Biochemist: The surface to be covered is a patch of bacterial phosphoglycerate mutase, mostly loops and helices, with both charged and nonpolar side chains.

The target is: MANENSTSQKNNPAEKQDEKSTILVLVRHGNTATTGKVLPGRARGLDLSDDGKAQAEEVADRISTIENIAAIYASPLERAQQTAAPLGKRLNLEIRTSDLLYECDFGDWTGQELKELYKLPGWNQVQRSPSLFRFPNGESFVEMAERMSKFVELVQKSHRGQVVVAFSHADPIKTLLCSALGMHLDMFQRLVIATCSVSAISFASGGTLVLGSNWQKDFSIKAP

The starting minibinder, 63 residues long, is: MEELLEEIRQMMEQATNAEELFEALDALEEAAEESTGDEDDEEAFEELERLYREKMDRFFRIS

In silico complex, binder last:
Amino acid sequence: MANENSTSQKNNPAEKQDEKSTILVLVRHGNTATTGKVLPGRARGLDLSDDGKAQAEEVADRISTIENIAAIYASPLERAQQTAAPLGKRLNLEIRTSDLLYECDFGDWTGQELKELYKLPGWNQVQRSPSLFRFPNGESFVEMAERMSKFVELVQKSHRGQVVVAFSHADPIKTLLCSALGMHLDMFQRLVIATCSVSAISFASGGTLVLGSNWQKDFSIKAP
Amino acid sequence: MEELLEEIRQMMEQATNAEELFEALDALEEAAEESTGDEDDEEAFEELERLYREKMDRFFRIS
């Protein structure tokens, strides 16, 4: 009989807020002229293509259906800022820039063509053991994953119980999803994150849930 | 041009590894250099670039 009276803490507003989930919505920037061809890293001056601009408008329409979005964050890079801008306009929210959302610093590999990079000795290590790899004069994948974890910490502290949208890049988003799923970092490339796809993670005291990944406008899977 | 772009579409749809996709991209870029800017051709080029990116995201590691 005593257990039926032990719920007095459930009505405390501060404790109820601590139990509410925080939802992080993750968006990869739209297409650029180099997407899929070059490893752009943190190169400046890479704008959305016309297709990428159309993707940005479309994803803003989809995300606008979510009620009570508290904030919008974006990587400092032009393509991420440009992808975020239509949503910011629709919701009348400023775009908050965060260095934690940067693309991986690919160092010496930055700006090089994928068809040349796959020939490098480091290519196999990047594919098989990314947790042991550092780009020459750049980041390691561990360092990238660590700063994405710091972004989650910022969101959980500043936006407890709220929905937040963050615009970033494929590899940072993959590493965050990998962490949320308890996957070893060496496996993060098993996740597919298309341009302007939407992923979402729920953080609560009861545990972390990946609500979905790689949501796109249209469902399409081609047979082999 | 129309037949060339269809051949490139087949190369991309049939690709099973990165090298085959890169060959299809090379063919697409070569075709673009020969293009006269016809509106129908531009739409086809955009569609094939989207197909390339989709397969690259789904089949091959690094983005």

Structural biologist: All structures and binding effects here are predictions, and none of these binders has been made or assayed. Each candidate is compared with the working design, the best so far, and its edits carry forward only if it ranks higher.

Biochemist: What does Ser63Gly do, at the tip of the binder's tail loop?

Structural biologist: Predicted binding is improved, and this becomes the working design. The starting binder has no reliable placement, whereas Gly63 makes a backbone hydrogen bond to target Asp171. Glycine's flexibility may help the tail settle.

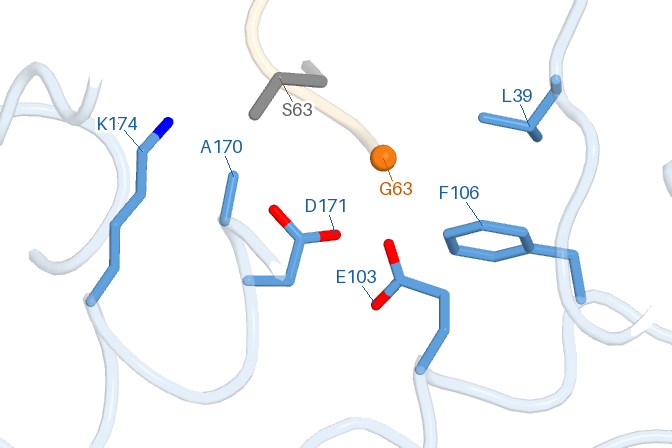
Ser63Gly with target Glu103, Asp171 and Lys174, showing the old side chain in gray, the new residue in orange and target residues in blue. Dashes in these pictures mark polar contacts in a single prediction; a bond that most other predictions lack is treated as absent in the text.

Biochemist: How about Arg53Gln with Asp57Trp, in helix 3?

Structural biologist: Predicted binding is essentially unchanged, so neither is kept. Gln53 retains the hydrogen bond to target Asn31 but loses the salt bridge to target Asp51. Trp57 trades a salt bridge with target Arg28 for contact with target Val192, Ile193 and Ala194. Nonpolar burial may offset the lost charge pairs.

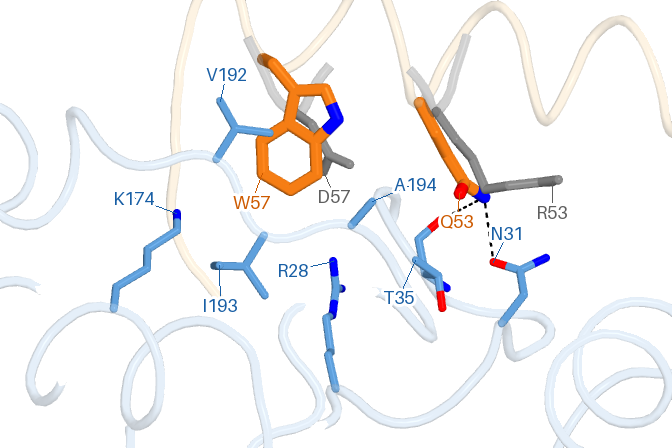
Arg53Gln and Asp57Trp with target Arg28, Asn31 and Val192.

Biochemist: And Glu19Leu in helix 2, with Met56Tyr in helix 3?

Structural biologist: That candidate ranks lower. Beforehand, Glu19 rests against target Tyr118 and Met56 grazes target Gly36. Afterward the binder cannot be placed with confidence, so contacts cannot single out either edit.

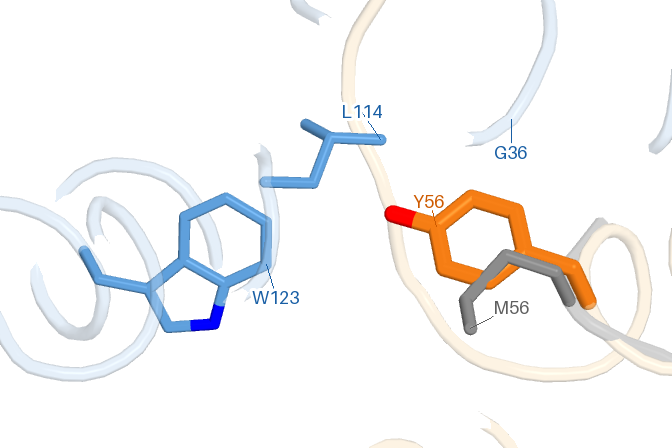
Met56Tyr with target Gly36, Leu114 and Trp123.

Biochemist: What about Ala18Glu in helix 2 and Ile62Arg in the tail?

Structural biologist: Predicted affinity is far lower, and the pose becomes uncertain. In the working design, Ala18 meets target Tyr118, while Ile62 nestles among target Leu39, Phe106, Trp109, Trp123, Val126 and Phe135. A charge in that greasy pocket is probably costly, though either edit could contribute.

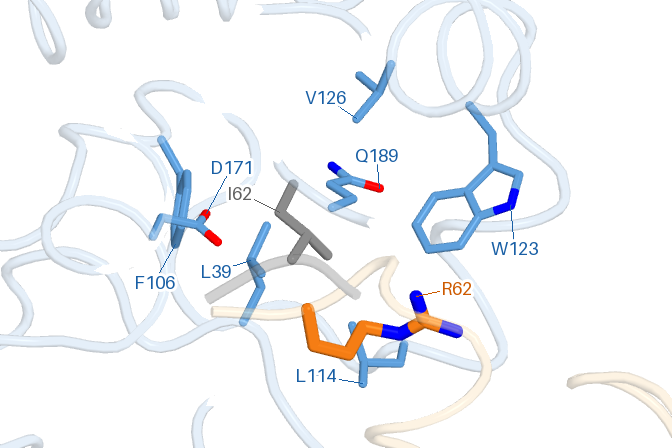
Ile62Arg with target Leu39, Phe106, Trp123 and Val126.

Biochemist: Glu54Arg in helix 3, with Phe60Val in the tail?

Structural biologist: It ranks about the same and is set aside. Glu54 lies against target Lys222, where arginine brings like charges together. Val60 keeps target Leu114 and Trp123 but loses target Tyr118. The effects could be small or could cancel.

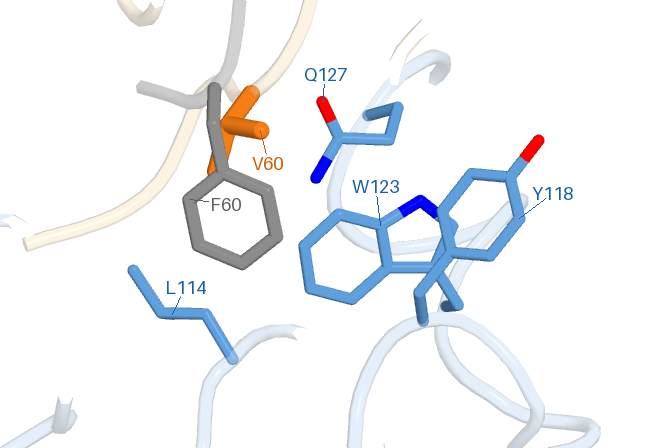
Phe60Val with target Leu114, Tyr118 and Trp123.

Biochemist: What comes of Arg58Leu in helix 3 and Arg61Gly in the tail?

Structural biologist: This candidate is more likely to bind, by the model, and both edits stay. Leu58 exchanges a hydrogen bond to the backbone of target Lys222 for nonpolar contact with target Val192. The backbone hydrogen bond from binder position 61 moves from target Gln189 to Lys174. Binder Ile62 also shifts, gaining target Phe141 and Gln189 while leaving Phe106 and Trp109. A suppler tail may seat better, but neither edit is isolated.

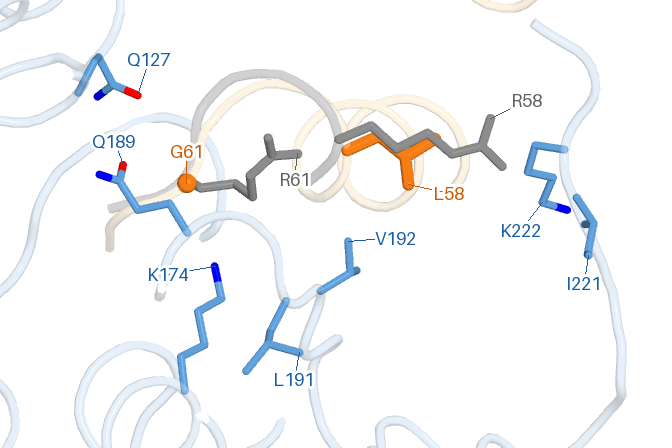
Arg58Leu and Arg61Gly with target Lys174, Gln189, Val192 and Lys222.

Biochemist: And Arg50His in helix 3, with Gly63Met?

Structural biologist: Predicted binding is reduced. Arg50's salt bridge to target Asp51 gives way to a glancing touch. Met63 reaches target Gly36 and keeps a backbone hydrogen bond to target Arg28, but loses the one to target Asp171. Either polar loss could matter.

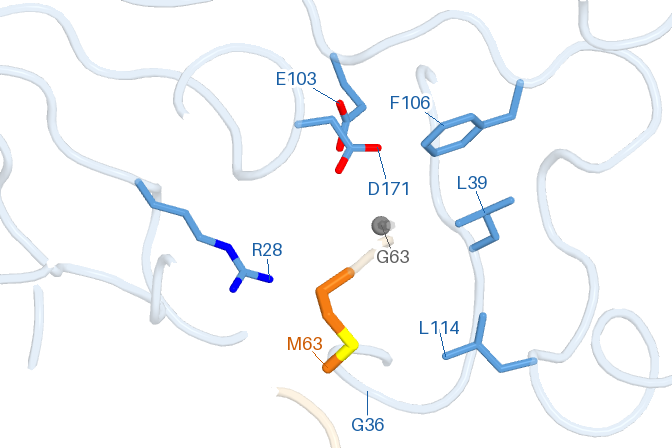
Gly63Met with target Arg28, Gly36 and Asp171.

Biochemist: How does Asp57Glu fare?

Structural biologist: It ranks lower. The salt bridge to target Arg28 survives, but binder Ile62 loses target Gln189. Perhaps the longer side chain nudges the tail out of position.

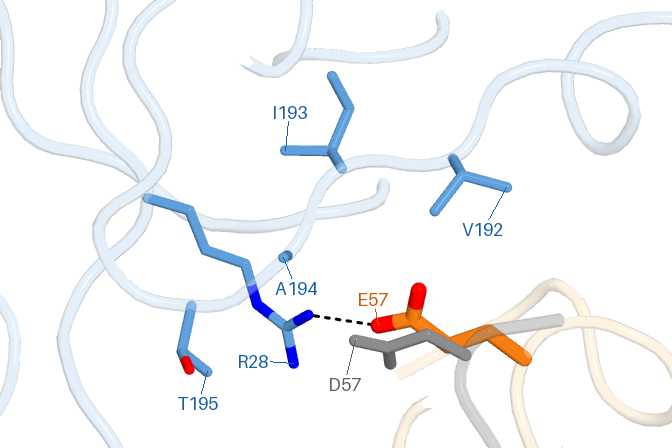
Asp57Glu with target Arg28, Val192 and Ala194.

Biochemist: What about Ala18Lys?

Structural biologist: Predicted affinity is lower. Neither residue touches the target consistently here, so the effect looks indirect. Binder Glu29 gains a salt bridge to target Lys115, but binder Phe60 leaves target Leu114 and Trp123 for Gln127 and Gln189, and binder Gly61 loses its bond to target Lys174.

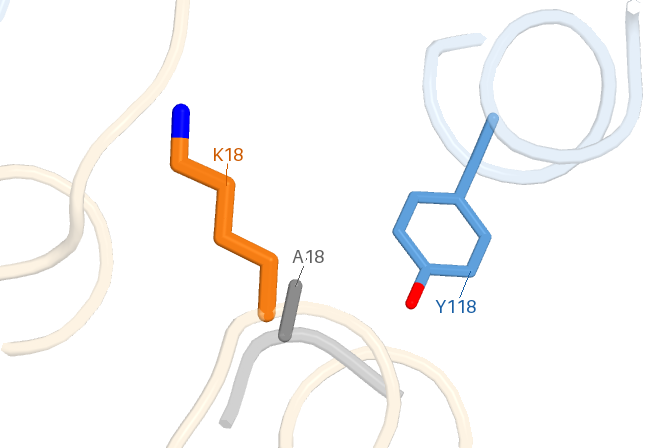
Ala18Lys with target Tyr118.

Biochemist: And Glu49Asp with Arg53Lys, both in helix 3?

Structural biologist: The pair improves predicted binding and joins the working design. Asp49 preserves the salt bridge to target Lys37. Lys53 gives up target Asn31 and Asp51, stays against target Thr35 and hydrogen-bonds to the backbone of target Thr32. Binder Tyr52 and Met56 gain contact with target Lys37 and Gly36, respectively. A closer fit along this loop may outweigh Lys53's nearness to the positive target Lys37.

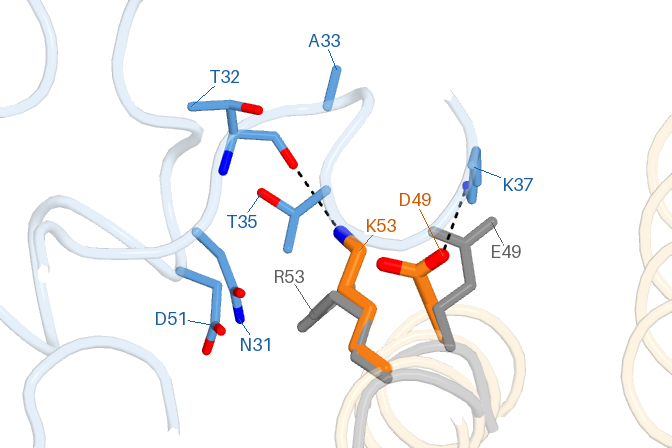
Glu49Asp and Arg53Lys with target Thr32, Thr35 and Lys37.

Biochemist: Arg50Tyr with Phe60Leu?

Structural biologist: The model makes this one less likely to bind. Tyr50 only brushes target Asn31 and Asp51, forfeiting the salt bridge. Leu60 holds target Leu114 and Trp123 but not Tyr118, and binder Ile62 loses target Phe188. The missing charge pair is a plausible cause, though not isolated.

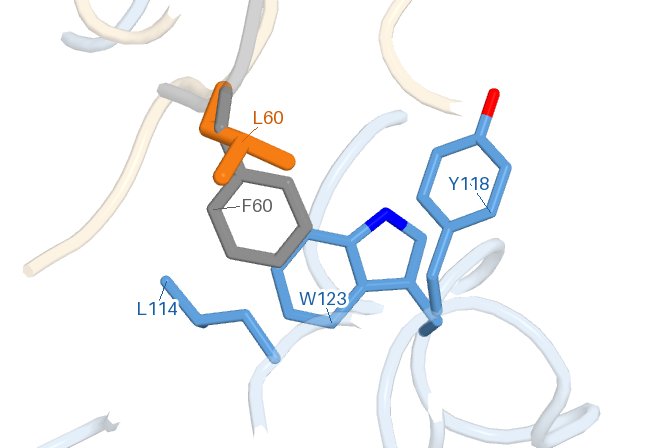
Phe60Leu with target Leu114, Tyr118 and Trp123.

Biochemist: What does Asp57Val do?

Structural biologist: Predicted binding is sharply reduced. Valine touches target Ala194 but cannot pair with target Arg28. Binder Leu58 loses target Val192, and binder Ile62 loses target Phe141 and Phe188. Unlike tryptophan, valine may bury too little surface to compensate.

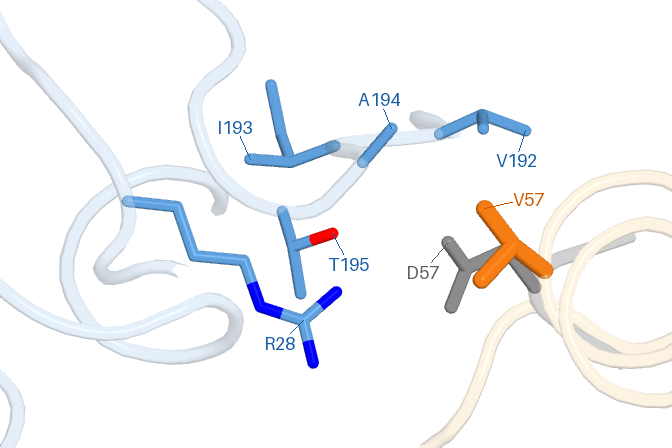
Asp57Val with target Arg28, Val192 and Ala194.

Biochemist: How about Arg50His with Phe60Trp?

Structural biologist: The candidate ranks lower. His50 offers target Asp51 a hydrogen bond in place of the salt bridge, and Trp60 retains only target Trp123. Contacts with target Val192 and Phe188 also go. Weaker charge pairing, excess bulk or both could be responsible.

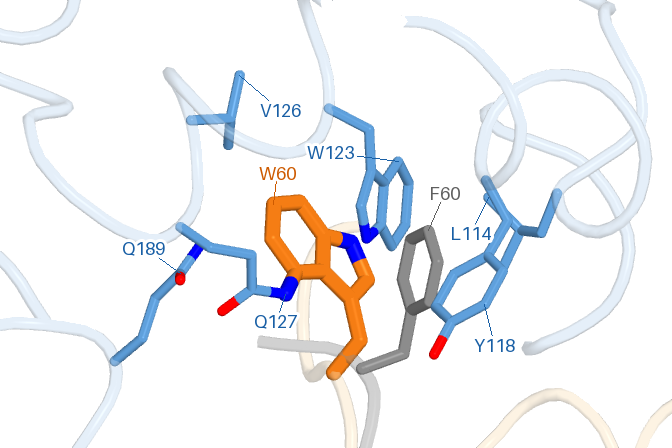
Phe60Trp with target Leu114, Tyr118 and Trp123.

Biochemist: And Asp57Glu on the present working design?

Structural biologist: Predicted affinity is much lower. The bridge to target Arg28 again persists, but binder Leu58 loses target Val192 and binder Ile62 loses target Phe188. This suggests that the acid's reach matters as well as its charge.

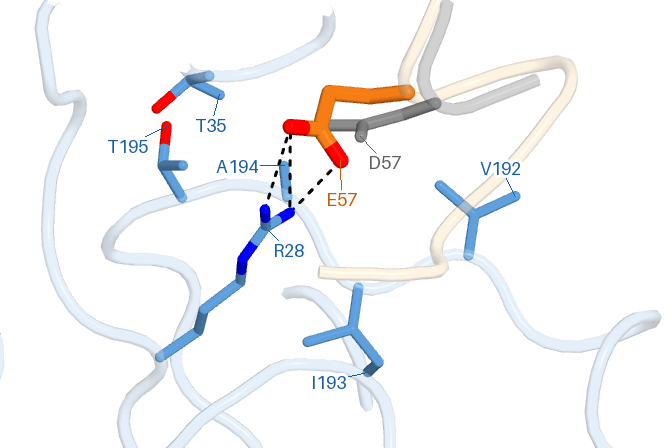
Asp57Glu with target Arg28, Thr35 and Val192.

Biochemist: What happens with Ala18Thr?

Structural biologist: Predicted binding is reduced. Ala18 sits against target Tyr118 in this working design, whereas threonine finds no lasting contact. Binder Phe60 also loses that tyrosine, and binder Ile62 loses target Phe188. The branched side chain may fit poorly.

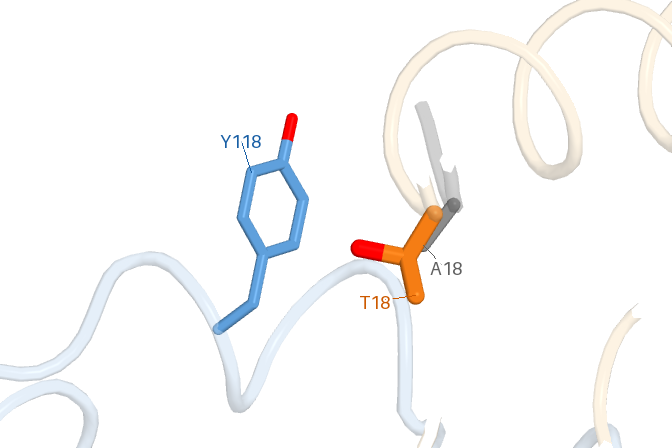
Ala18Thr with target Tyr118.

Biochemist: And Phe60Val by itself?

Structural biologist: It ranks higher and is kept. Val60 still meets target Leu114 and Trp123 but drops Tyr118, and binder Leu58 loses target Val192, so the contacts do not explain the gain. In the earlier pairing, Glu54Arg may mask a benefit, although the rest of the binder differs too.

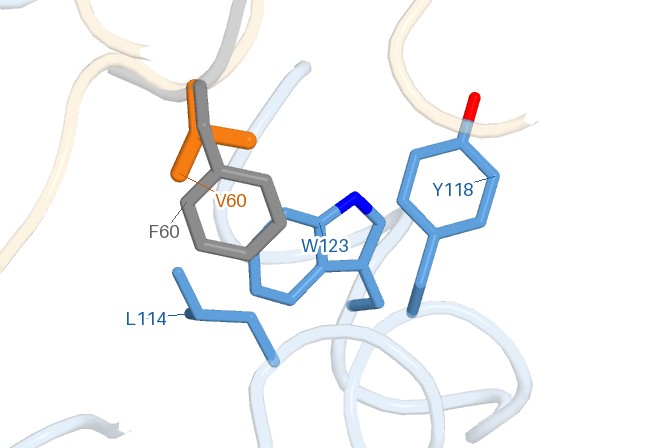
Phe60Val with target Leu114, Tyr118 and Trp123.

Biochemist: Which design is best overall?

Structural biologist: The one carrying Glu49Asp, Arg53Lys, Arg58Leu, Phe60Val, Arg61Gly and Ser63Gly. It ranks far higher than the start, with a confidently predicted interface.

Its sequence is: MEELLEEIRQMMEQATNAEELFEALDALEEAAEESTGDEDDEEAFEELDRLYKEKMDLFVGIG

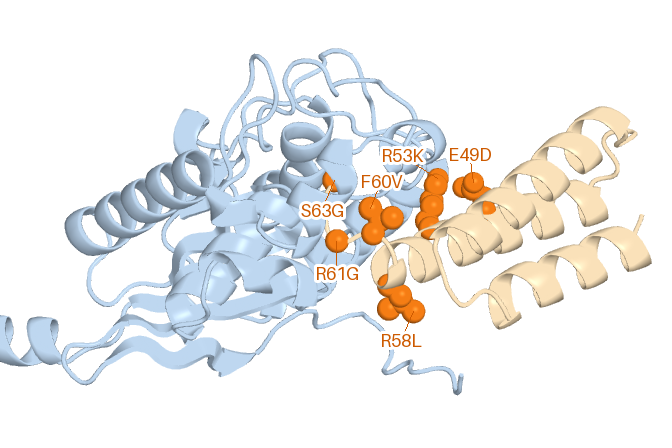
The whole final complex, with the target pale blue, the binder pale orange and side chains that differ from the start as orange spheres.

Biochemist: So what does this target want from a binder?

Structural biologist: The predictions favor a tail alternating nonpolar residues with glycines. Binder Val60 covers target Leu114 and Trp123, and binder Ile62 fills the pocket lined by target Leu39, Trp123, Val126, Phe141 and Phe188. Binder Gly61 and Gly63 offer their backbones to target Lys174 and Asp171.

On the helices, they favor complementary charges: binder Asp57, Arg50, Asp49 and Asp26 pair with target Arg28, Asp51, Lys37 and Lys115, respectively. Binder Tyr52, Lys53 and Met56 follow the target loop from Thr32 to Lys37, while the binder's small Ala18 and aromatic Phe22 meet target Tyr118.

The clearest things to avoid in the binder are glutamate or valine at 57 and lysine or threonine at 18. Replacing Arg50, charging position 62, or putting tryptophan at 60 or methionine at 63 also looks unfavorable, though that evidence comes only from paired edits.